# A nanobody against ribosomal protein uL18

A phenylalanine sits on a β-strand of large ribosomal subunit protein uL18 from Petrotoga mobilis, in a site bordered by lysine-bearing loops and a helix. This protein is the target, and the binder is a 118-residue nanobody.

Target sequence: MIKQLDKKALRQKRHLRVRKNVRGTSEKPRLTVFKSQKHIYAQIIDDTKGVTLASASTTQKQLKEKLEKTWDENAAKEVGKLIAEKAKEKGITEIVFDRSGYKYHGKVKALAEAARETGLKF

Starting binder: EVQLVESGGGLVQPGGSLTLSCAASGFTVGDANNAWYRQAPGKKRELVAGVAGNGMKVYMDSVKGRFTISRDNAKNSVYLQMNSLRAEDTAVYYCAALLLDDDSKQYWGQGTLVTVSS

This is the structural model for those sequences.
Amino acid sequence: MIKQLDKKALRQKRHLRVRKNVRGTSEKPRLTVFKSQKHIYAQIIDDTKGVTLASASTTQKQLKEKLEKTWDENAAKEVGKLIAEKAKEKGITEIVFDRSGYKYHGKVKALAEAARETGLKF
Amino acid sequence: EVQLVESGGGLVQPGGSLTLSCAASGFTVGDANNAWYRQAPGKKRELVAGVAGNGMKVYMDSVKGRFTISRDNAKNSVYLQMNSLRAEDTAVYYCAALLLDDDSKQYWGQGTLVTVSS
Repeated sequence: MIKQLDKKALRQKRHLRVRKNVRGTSEKPRLTVFKSQKHIYAQIIDDTKGVTLASASTTQKQLKEKLEKTWDENAAKEVGKLIAEKAKEKGITEIVFDRSGYKYHGKVKALAEAARETGLKF
Repeated sequence: EVQLVESGGGLVQPGGSLTLSCAASGFTVGDANNAWYRQAPGKKRELVAGVAGNGMKVYMDSVKGRFTISRDNAKNSVYLQMNSLRAEDTAVYYCAALLLDDDSKQYWGQGTLVTVSS
């Protein structure tokens, strides 16, 4: 019996992978996010040097002590605010937002919008 | 179709090292957010380390500097290097993946037991 390869599914996987590469520079570094079951993380990364310029997460004391829940949309807003404040302290005003494969809604959107409202341009 | 198979667990003395491996099939690890979780008896499952498809890495505080998550795209595998192991690291370790195109579905392996005991 000859099995038929699903070429349409293979082309879709390849196409999606190519479109998802976001890179930052020293002047416009990359703001990226990670979600776990109980915590939300954000980092600003200079991809030309491979270094993290700033980080914020709900595991840090200033957010953990402030928040009743560390995994909801309010927590995401607070991470977004904090990462933007840390960026300002380092003179970073423009970033490229990397939604890290997540859809732009819910917690990811809340984090990004809070960062923008706090002064990051993207 | 999507499978995650952990290996490398076992019994180790405090201060020792282990490398956990997670072989993935049915997707490319570079197209996913990958993580290691652990669950000790009577405890809730917790994130140990994660690596996003875009390369972002996160670690729980108690393992920073001791554990390293990595990804090998050629072998389609995710690794957790565990150094300076402590009794509190005893747990079942689970490999997890969230595919970049499907933020509502997370896949889990069956788990591998790590016991740190003298």

Every structure and outcome here is a computed prediction, with nothing measured. Numbering is sequential along each chain. Each round makes one or more swaps in the incumbent, the best binder so far, and they carry forward only if the variant replaces it.

## CDR2 and CDR3

Round 1. Lys57 in CDR2 hydrogen-bonds through its backbone to target Gln43. If the binder carried p.Lys57Leu, would predicted binding get stronger?

Prediction: Yes, and this variant becomes the incumbent. Leucine keeps the same backbone bond, so the contacts do not explain the gain.

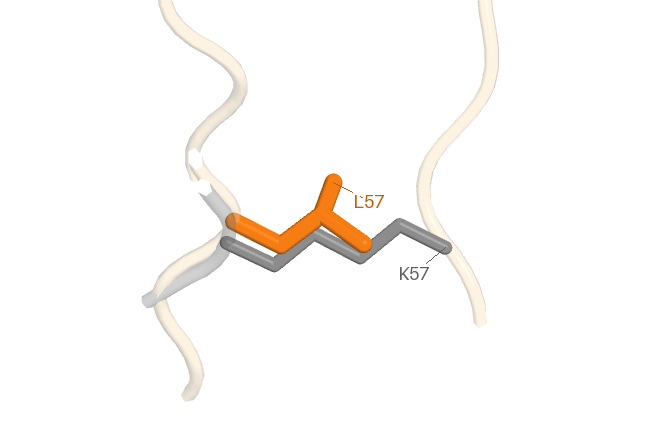
The p.Lys57Leu swap, with the old side chain gray and the new orange; target residues, blue in close-ups, are too distant to appear. In every panel, a dashed line is a polar contact in that particular model; the discussion ignores those that don't recur across predictions.

Round 2. Asp101 in CDR3 has no lasting target contact. Which way does p.Asp101Tyr move predicted binding?

Prediction: Sharply downward. The binder cannot be reliably placed, perhaps because the loop's shape depends on aspartate.

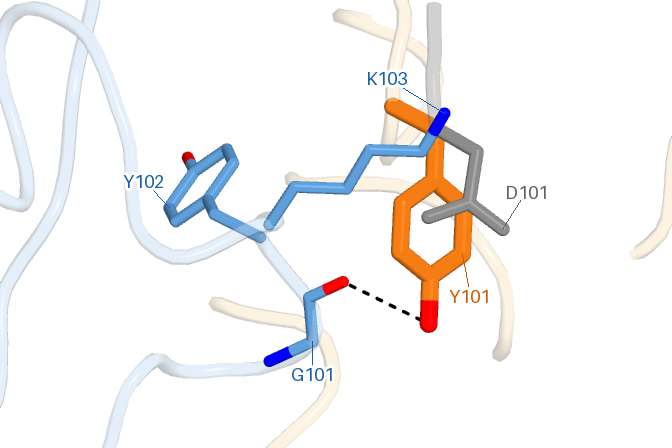
The p.Asp101Tyr swap with target Gly101, Tyr102 and Lys103.

Round 3. Met56 in CDR2 lies across target strand residues Thr32, Val33, Phe34, Tyr41, Ala42 and Gln43. Is p.Met56Thr a better, worse or equivalent predicted binder?

Prediction: Much worse, with no convincing complex. Short, branched threonine probably cannot cover the surface that flexible methionine does.

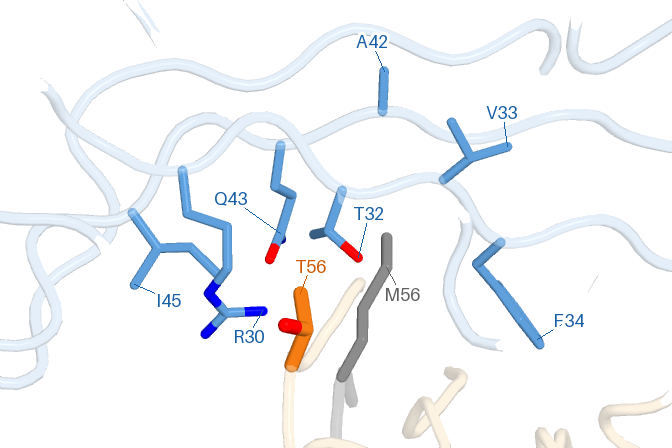
The p.Met56Thr swap with target Thr32, Phe34 and Gln43.

## The CDRs along the target's strands and helix

Round 4. Gly30 in CDR1 and Leu57 make backbone hydrogen bonds to target Arg19 and Gln43, respectively; Gly53 in CDR2 has no steady partner. Would p.Gly30Ser + p.Gly53Ser + p.Leu57Ile strengthen predicted binding?

Prediction: Yes, and all three carry forward. Ile57 keeps its bond, while Ser30 and Ser53 only graze target Arg19 and Ser100. Replacing glycines may steady the loops, though no swap is isolated.

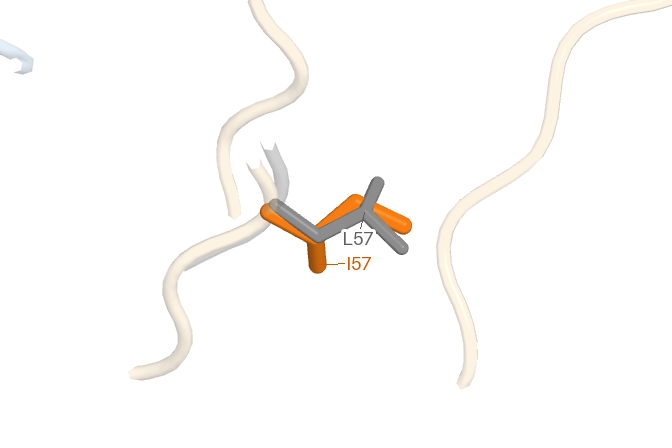
The p.Leu57Ile swap, with no target residue near enough to draw.

Round 5. Asn34 in CDR1 brushes target Phe34, and Ile57 holds the backbone bond to target Gln43. Which way does p.Asn34Asp + p.Ile57Leu move predicted binding?

Prediction: Downward. Both contacts persist, leaving the loss unexplained.

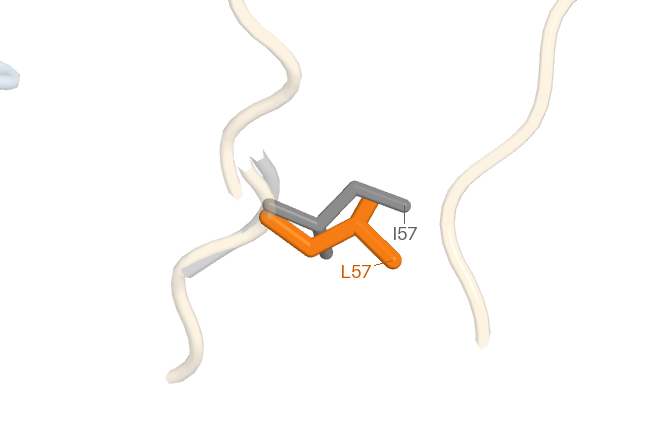
The p.Ile57Leu swap, with no target residue near enough to draw.

Round 6. Met56 covers the target's strands, and Leu100 in CDR3 rests on target Gly101. Evaluate p.Met56Tyr + p.Leu100Tyr: better, worse or equivalent?

Prediction: Much worse. No dependable arrangement emerges; either aromatic ring might be too bulky for its place.

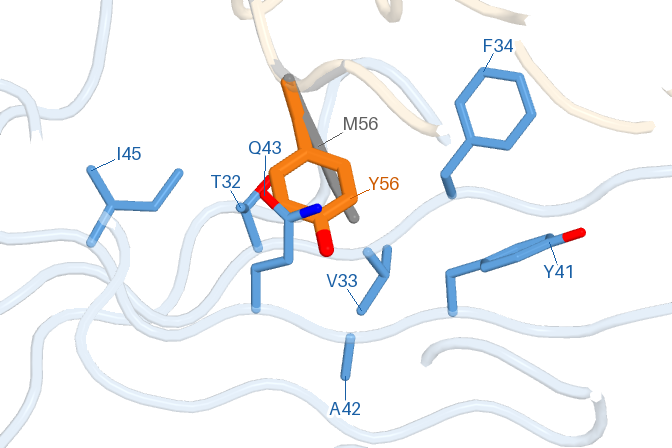
The p.Met56Tyr swap, overlaid on the earlier pose, with target Phe34, Tyr41 and Gln43.

Round 7. Gly50 in CDR2 just reaches target Phe34. Would p.Gly50Leu strengthen predicted binding?

Prediction: No, it weakens greatly, and the binder's placement becomes uncertain. A side chain here probably takes space that the target's ring needs.

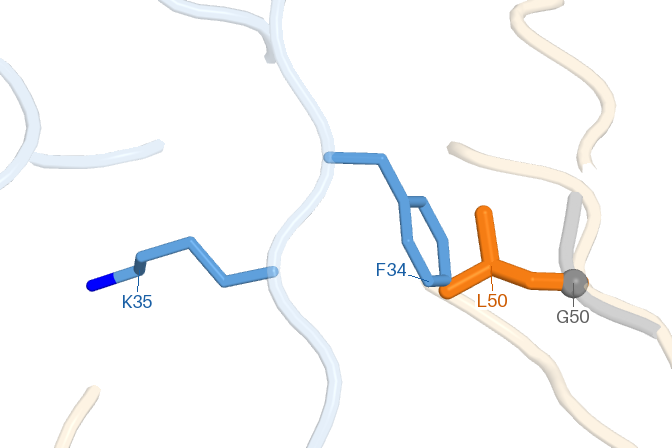
The p.Gly50Leu swap, overlaid on the earlier pose, with target Phe34 and Lys35.

Round 8. In CDR1, Asp31 forms a salt bridge with target Arg19, and Asn33 hydrogen-bonds to target Tyr102. Which way does p.Asp31Asn + p.Asn33Gln move predicted binding?

Prediction: Upward, giving a new incumbent. Asn31 lies against target Arg19 and hydrogen-bonds to it. Gln33 keeps the bond to target Tyr102, meets Phe34 and bonds to the Lys35 backbone. Binder Ala52 and Leu98 lose their contacts with target Phe34 and Tyr102. Glutamine's longer reach plausibly helps, but the gain belongs to the pair.

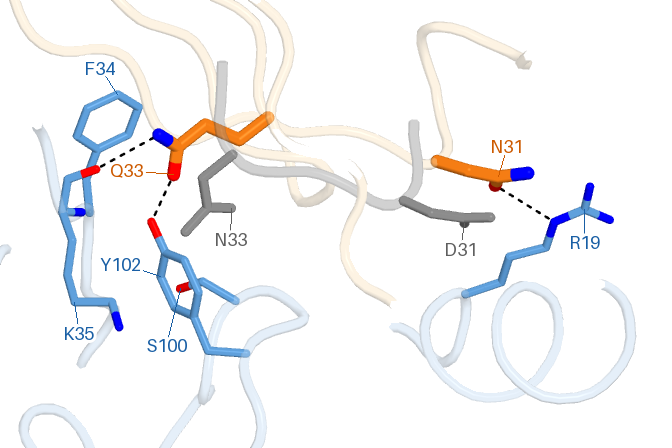
The p.Asp31Asn + p.Asn33Gln swaps with target Arg19, Phe34, Lys35 and Tyr102.

## Around the target's Ser100 loop

Round 9. Ser30 has no steady partner, Gln33 spans target Phe34, Lys35 and Tyr102, and Ser53 now hydrogen-bonds to the target's Ser100 backbone. Evaluate p.Ser30Gly + p.Gln33Asn + p.Ser53Asn: better, worse or equivalent?

Prediction: Worse. The binder shifts and its Leu98 regains target Tyr102, but Asn33 keeps only its bond to that tyrosine, and Asn53 merely skims the target. The lost contacts may be responsible.

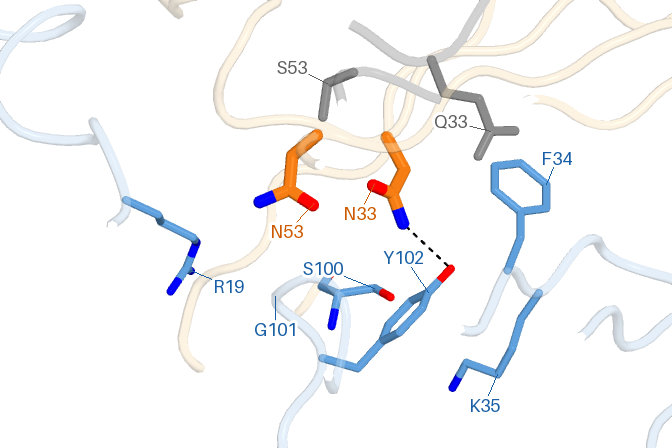
The p.Gln33Asn + p.Ser53Asn swaps with target Phe34, Lys35, Ser100 and Tyr102.

Round 10. In CDR3, Leu100 leans on target Gly101 and Tyr102, and Asp102 forms a salt bridge with target Lys103. Would p.Leu100Asp + p.Asp102Glu strengthen predicted binding?

Prediction: No, it weakens greatly. Asp100 only grazes target Arg14 and His15, and Glu102 target Lys103 and His105. Added negative charge apparently cannot replace the lost packing and salt bridge.

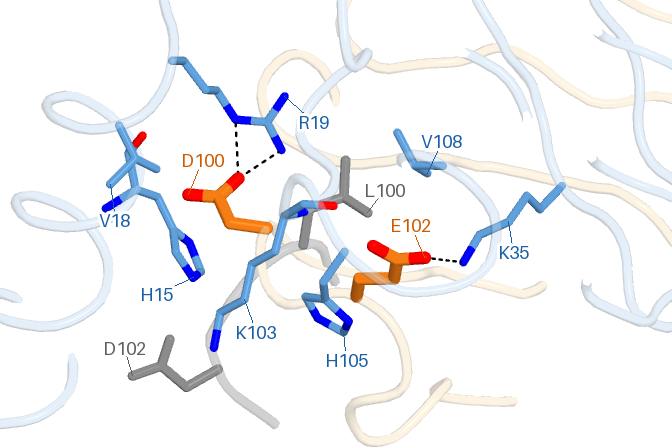
The p.Leu100Asp + p.Asp102Glu swaps with target His15, Lys103 and His105.

Round 11. Ser53 bonds to the target's Ser100 backbone. Which way, if any, does p.Ser53Asn alone move predicted binding?

Prediction: No appreciable change, so the incumbent stays. Asn53 only brushes target Ser100 and Gly101. The bond therefore seems dispensable, which points to binder position 33 or 30 for the loss in round 9.

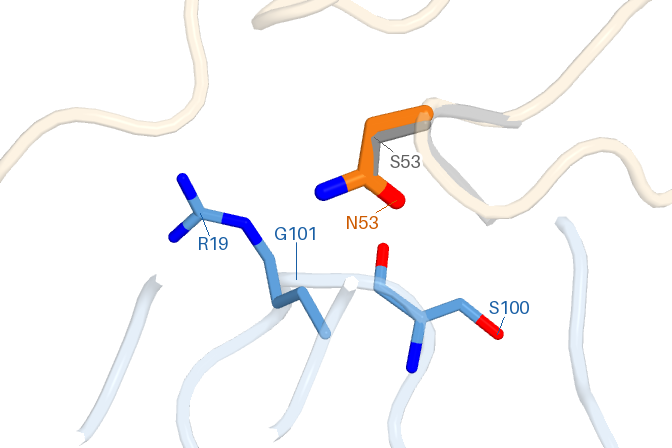
The p.Ser53Asn swap with target Arg19, Ser100 and Gly101.

## The aromatic patch and its rim

Round 12. Val58 in CDR2 sits against target Phe34 and Tyr41, while Asp103 in CDR3 now has no steady partner. Evaluate p.Val58Leu + p.Asp103Glu: better, worse or equivalent?

Prediction: Much worse, although Glu103 gains a salt bridge to target Lys35 and contact with Tyr102. Leu58 trades target Tyr41 for Gln43, the binder shifts, and its framework Tyr37 loses target Gln37. The larger leucine may push the binder out of register.

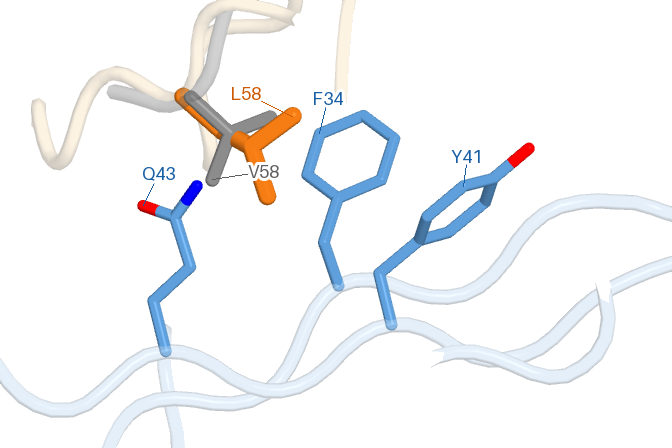
The p.Val58Leu swap, with the old binder overlaid on the new pose, beside target Phe34, Tyr41 and Gln43.

Round 13. Gln33 engages target Phe34, Lys35 and Tyr102, and Gly50 lightly meets the same phenylalanine. Would p.Gln33Glu + p.Gly50Trp strengthen predicted binding?

Prediction: No, it weakens greatly, leaving no trustworthy complex. Crowding by tryptophan would fit round 7, though glutamate also lacks glutamine's side-chain hydrogen-bond donor.

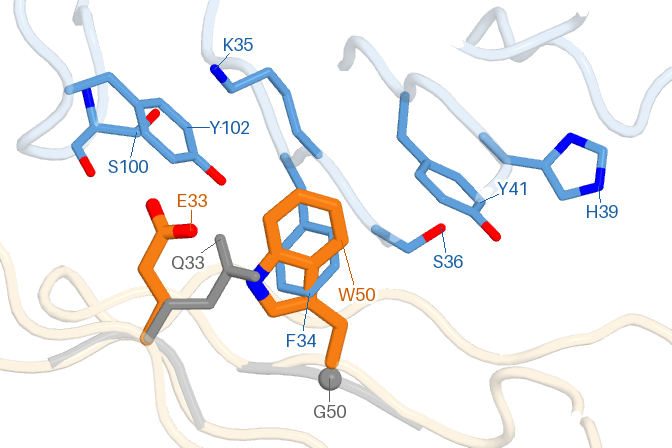
The p.Gln33Glu + p.Gly50Trp swaps, overlaid on the earlier pose, with target Phe34, Lys35 and Tyr41.

Round 14. In CDR2, Asn54 hydrogen-bonds to target Thr32, Asp98 and Ser100, Ser53 to target Ser100, and Ile57 to target Gln43. Which way does p.Ser53Asn + p.Asn54Ser + p.Ile57Ser move predicted binding?

Prediction: Sharply downward. Ser54 bonds to target Thr32 and Arg30 but no longer to Asp98 or Ser100, and the framework loses target Ser36 and Gln37. Ser57 keeps its backbone bond. Since Asn53 alone is tolerated, the thinner network at 54 or the polar residue at 57 is the likelier cause.

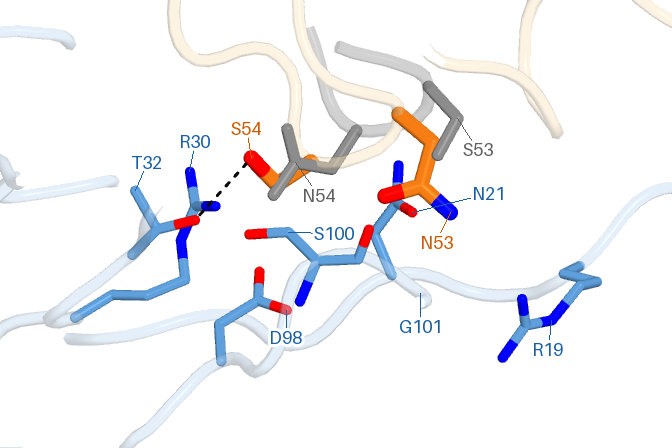
The p.Ser53Asn + p.Asn54Ser swaps with target Arg30, Thr32, Asp98 and Ser100.

Round 15. Val58 contacts target Phe34 and Tyr41; Asp103 lacks a regular partner. Evaluate p.Val58Leu + p.Asp103Pro: better, worse or equivalent?

Prediction: Much worse, with no settled placement. Suspicion again falls on Leu58, but proline could also distort CDR3.

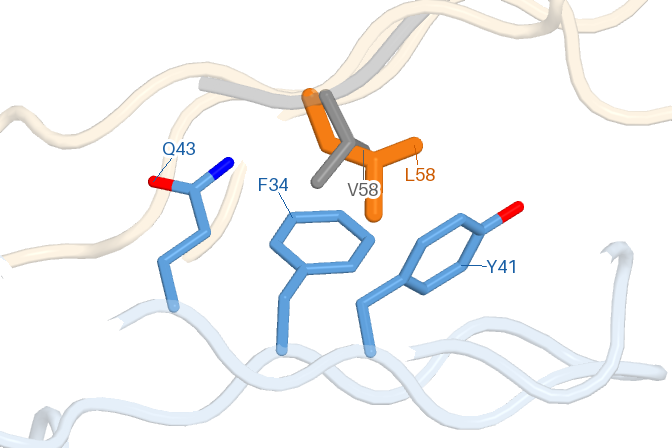
The p.Val58Leu swap, overlaid on the earlier pose, with target Phe34, Tyr41 and Gln43.

Round 16. Gln33 reaches target Phe34, Lys35 and Tyr102, while Asp103 remains unengaged. Would p.Gln33Lys + p.Asp103Thr strengthen predicted binding?

Prediction: No, it weakens greatly, and no reliable complex emerges. Both swaps make the binder more positive, which may suit this lysine-rich site poorly.

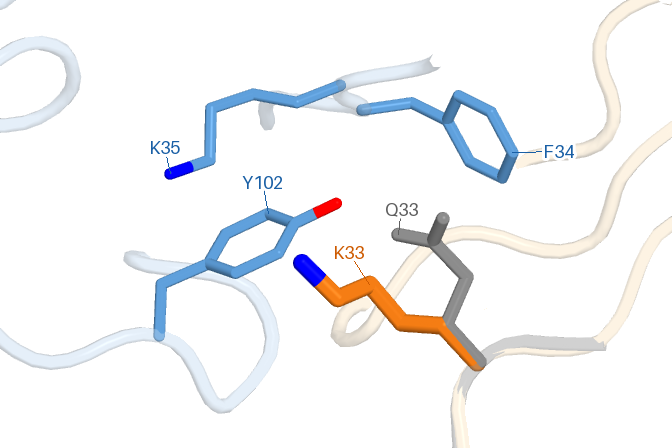
The p.Gln33Lys swap, overlaid on the earlier pose, with target Phe34, Lys35 and Tyr102.

Round 17. Asn31 holds target Arg19, and Met56 stretches over the target's strands. Which way does p.Asn31Tyr + p.Met56Glu move predicted binding?

Prediction: Sharply downward, with the binder's position unresolved. Burying a charge in methionine's place is probably costly, though tyrosine may contribute.

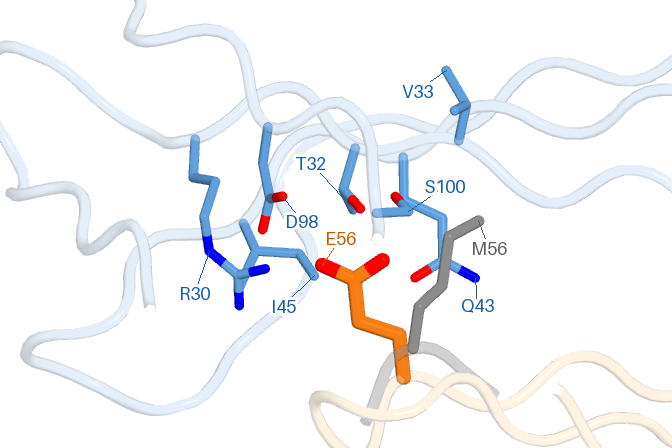
The p.Met56Glu swap, overlaid on the earlier pose, with target Thr32, Gln43 and Asp98.

Round 18. Gly50 skims target Phe34, and Asp101 has no lasting contact. Evaluate p.Gly50Val + p.Asp101Asn: better, worse or equivalent?

Prediction: Much worse, without a credible docking. Valine may crowd the target's ring, but single swaps at both positions also fare badly, so either could be responsible.

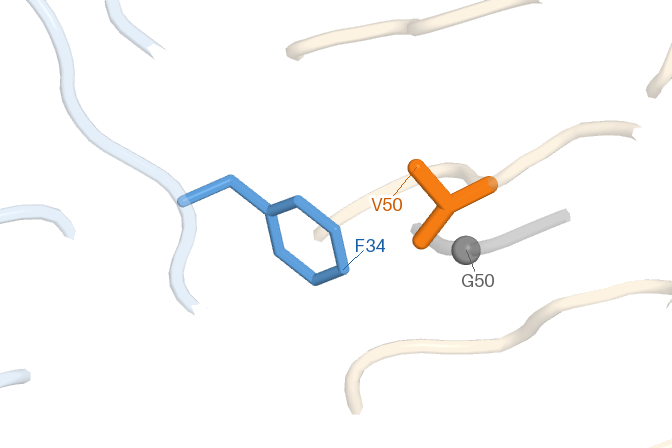
The p.Gly50Val swap with target Phe34.

Round 19. Ser53 bonds to the target's Ser100 backbone, and Asp103 has no fixed partner. Would p.Ser53Arg + p.Asp103Ser strengthen predicted binding?

Prediction: No, it weakens. Arg53 only grazes target Ser100 and Gly101, and Ser103 finds no steady contact. Because the lost bond seems dispensable, the rise in positive charge is a likelier explanation.

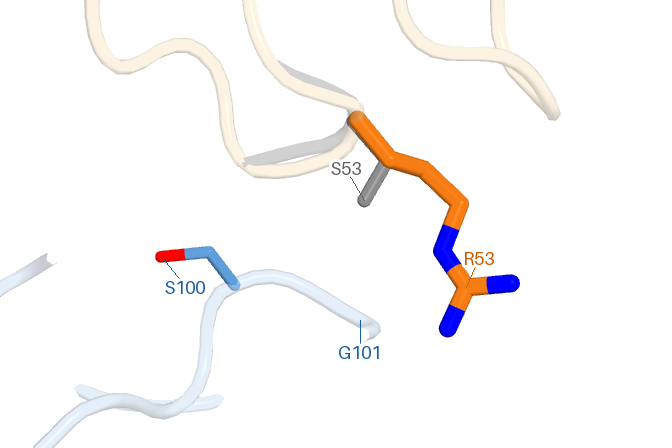
The p.Ser53Arg swap with target Ser100 and Gly101.

## The whole interface

The best design is the incumbent from round 8, with a confidently modelled interface and far better predicted binding than the start. It carries p.Gly30Ser + p.Asp31Asn + p.Asn33Gln + p.Gly53Ser + p.Lys57Ile.

Final binder: EVQLVESGGGLVQPGGSLTLSCAASGFTVSNAQNAWYRQAPGKKRELVAGVASNGMIVYMDSVKGRFTISRDNAKNSVYLQMNSLRAEDTAVYYCAALLLDDDSKQYWGQGTLVTVSS

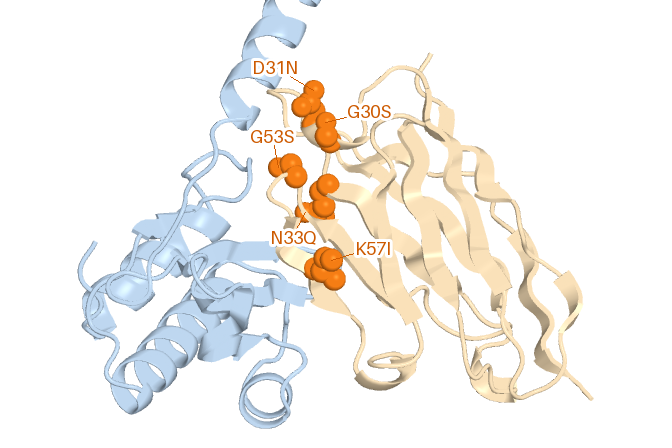
The final complex, target pale blue and binder pale orange, with side chains that differ from the start as orange spheres.

The predictions favor a close hydrophobic fit over target Phe34 and Tyr41, with the binder supplying flexible Met56, compact Val58 and a glycine at 50. Neighboring position 57 bonds through its backbone and does better with an aliphatic side chain than with lysine.

Around this core, they favor neutral amides: Asn54 for target Thr32, Asp98 and Ser100, Gln33 for target Phe34, Lys35 and Tyr102, and Asn31 for target Arg19. In CDR3, they favor hydrophobic Leu100, acidic Asp102 facing target Lys103, and Asp101 despite its lack of steady contacts. The preferences at 50, 56, 57 and 101 have support from single swaps; the others rest on combinations.

The predictions argue against bulk at 50, a short, charged or aromatic residue at 56, added positive charge, and new contacts gained at the cost of shifting the core.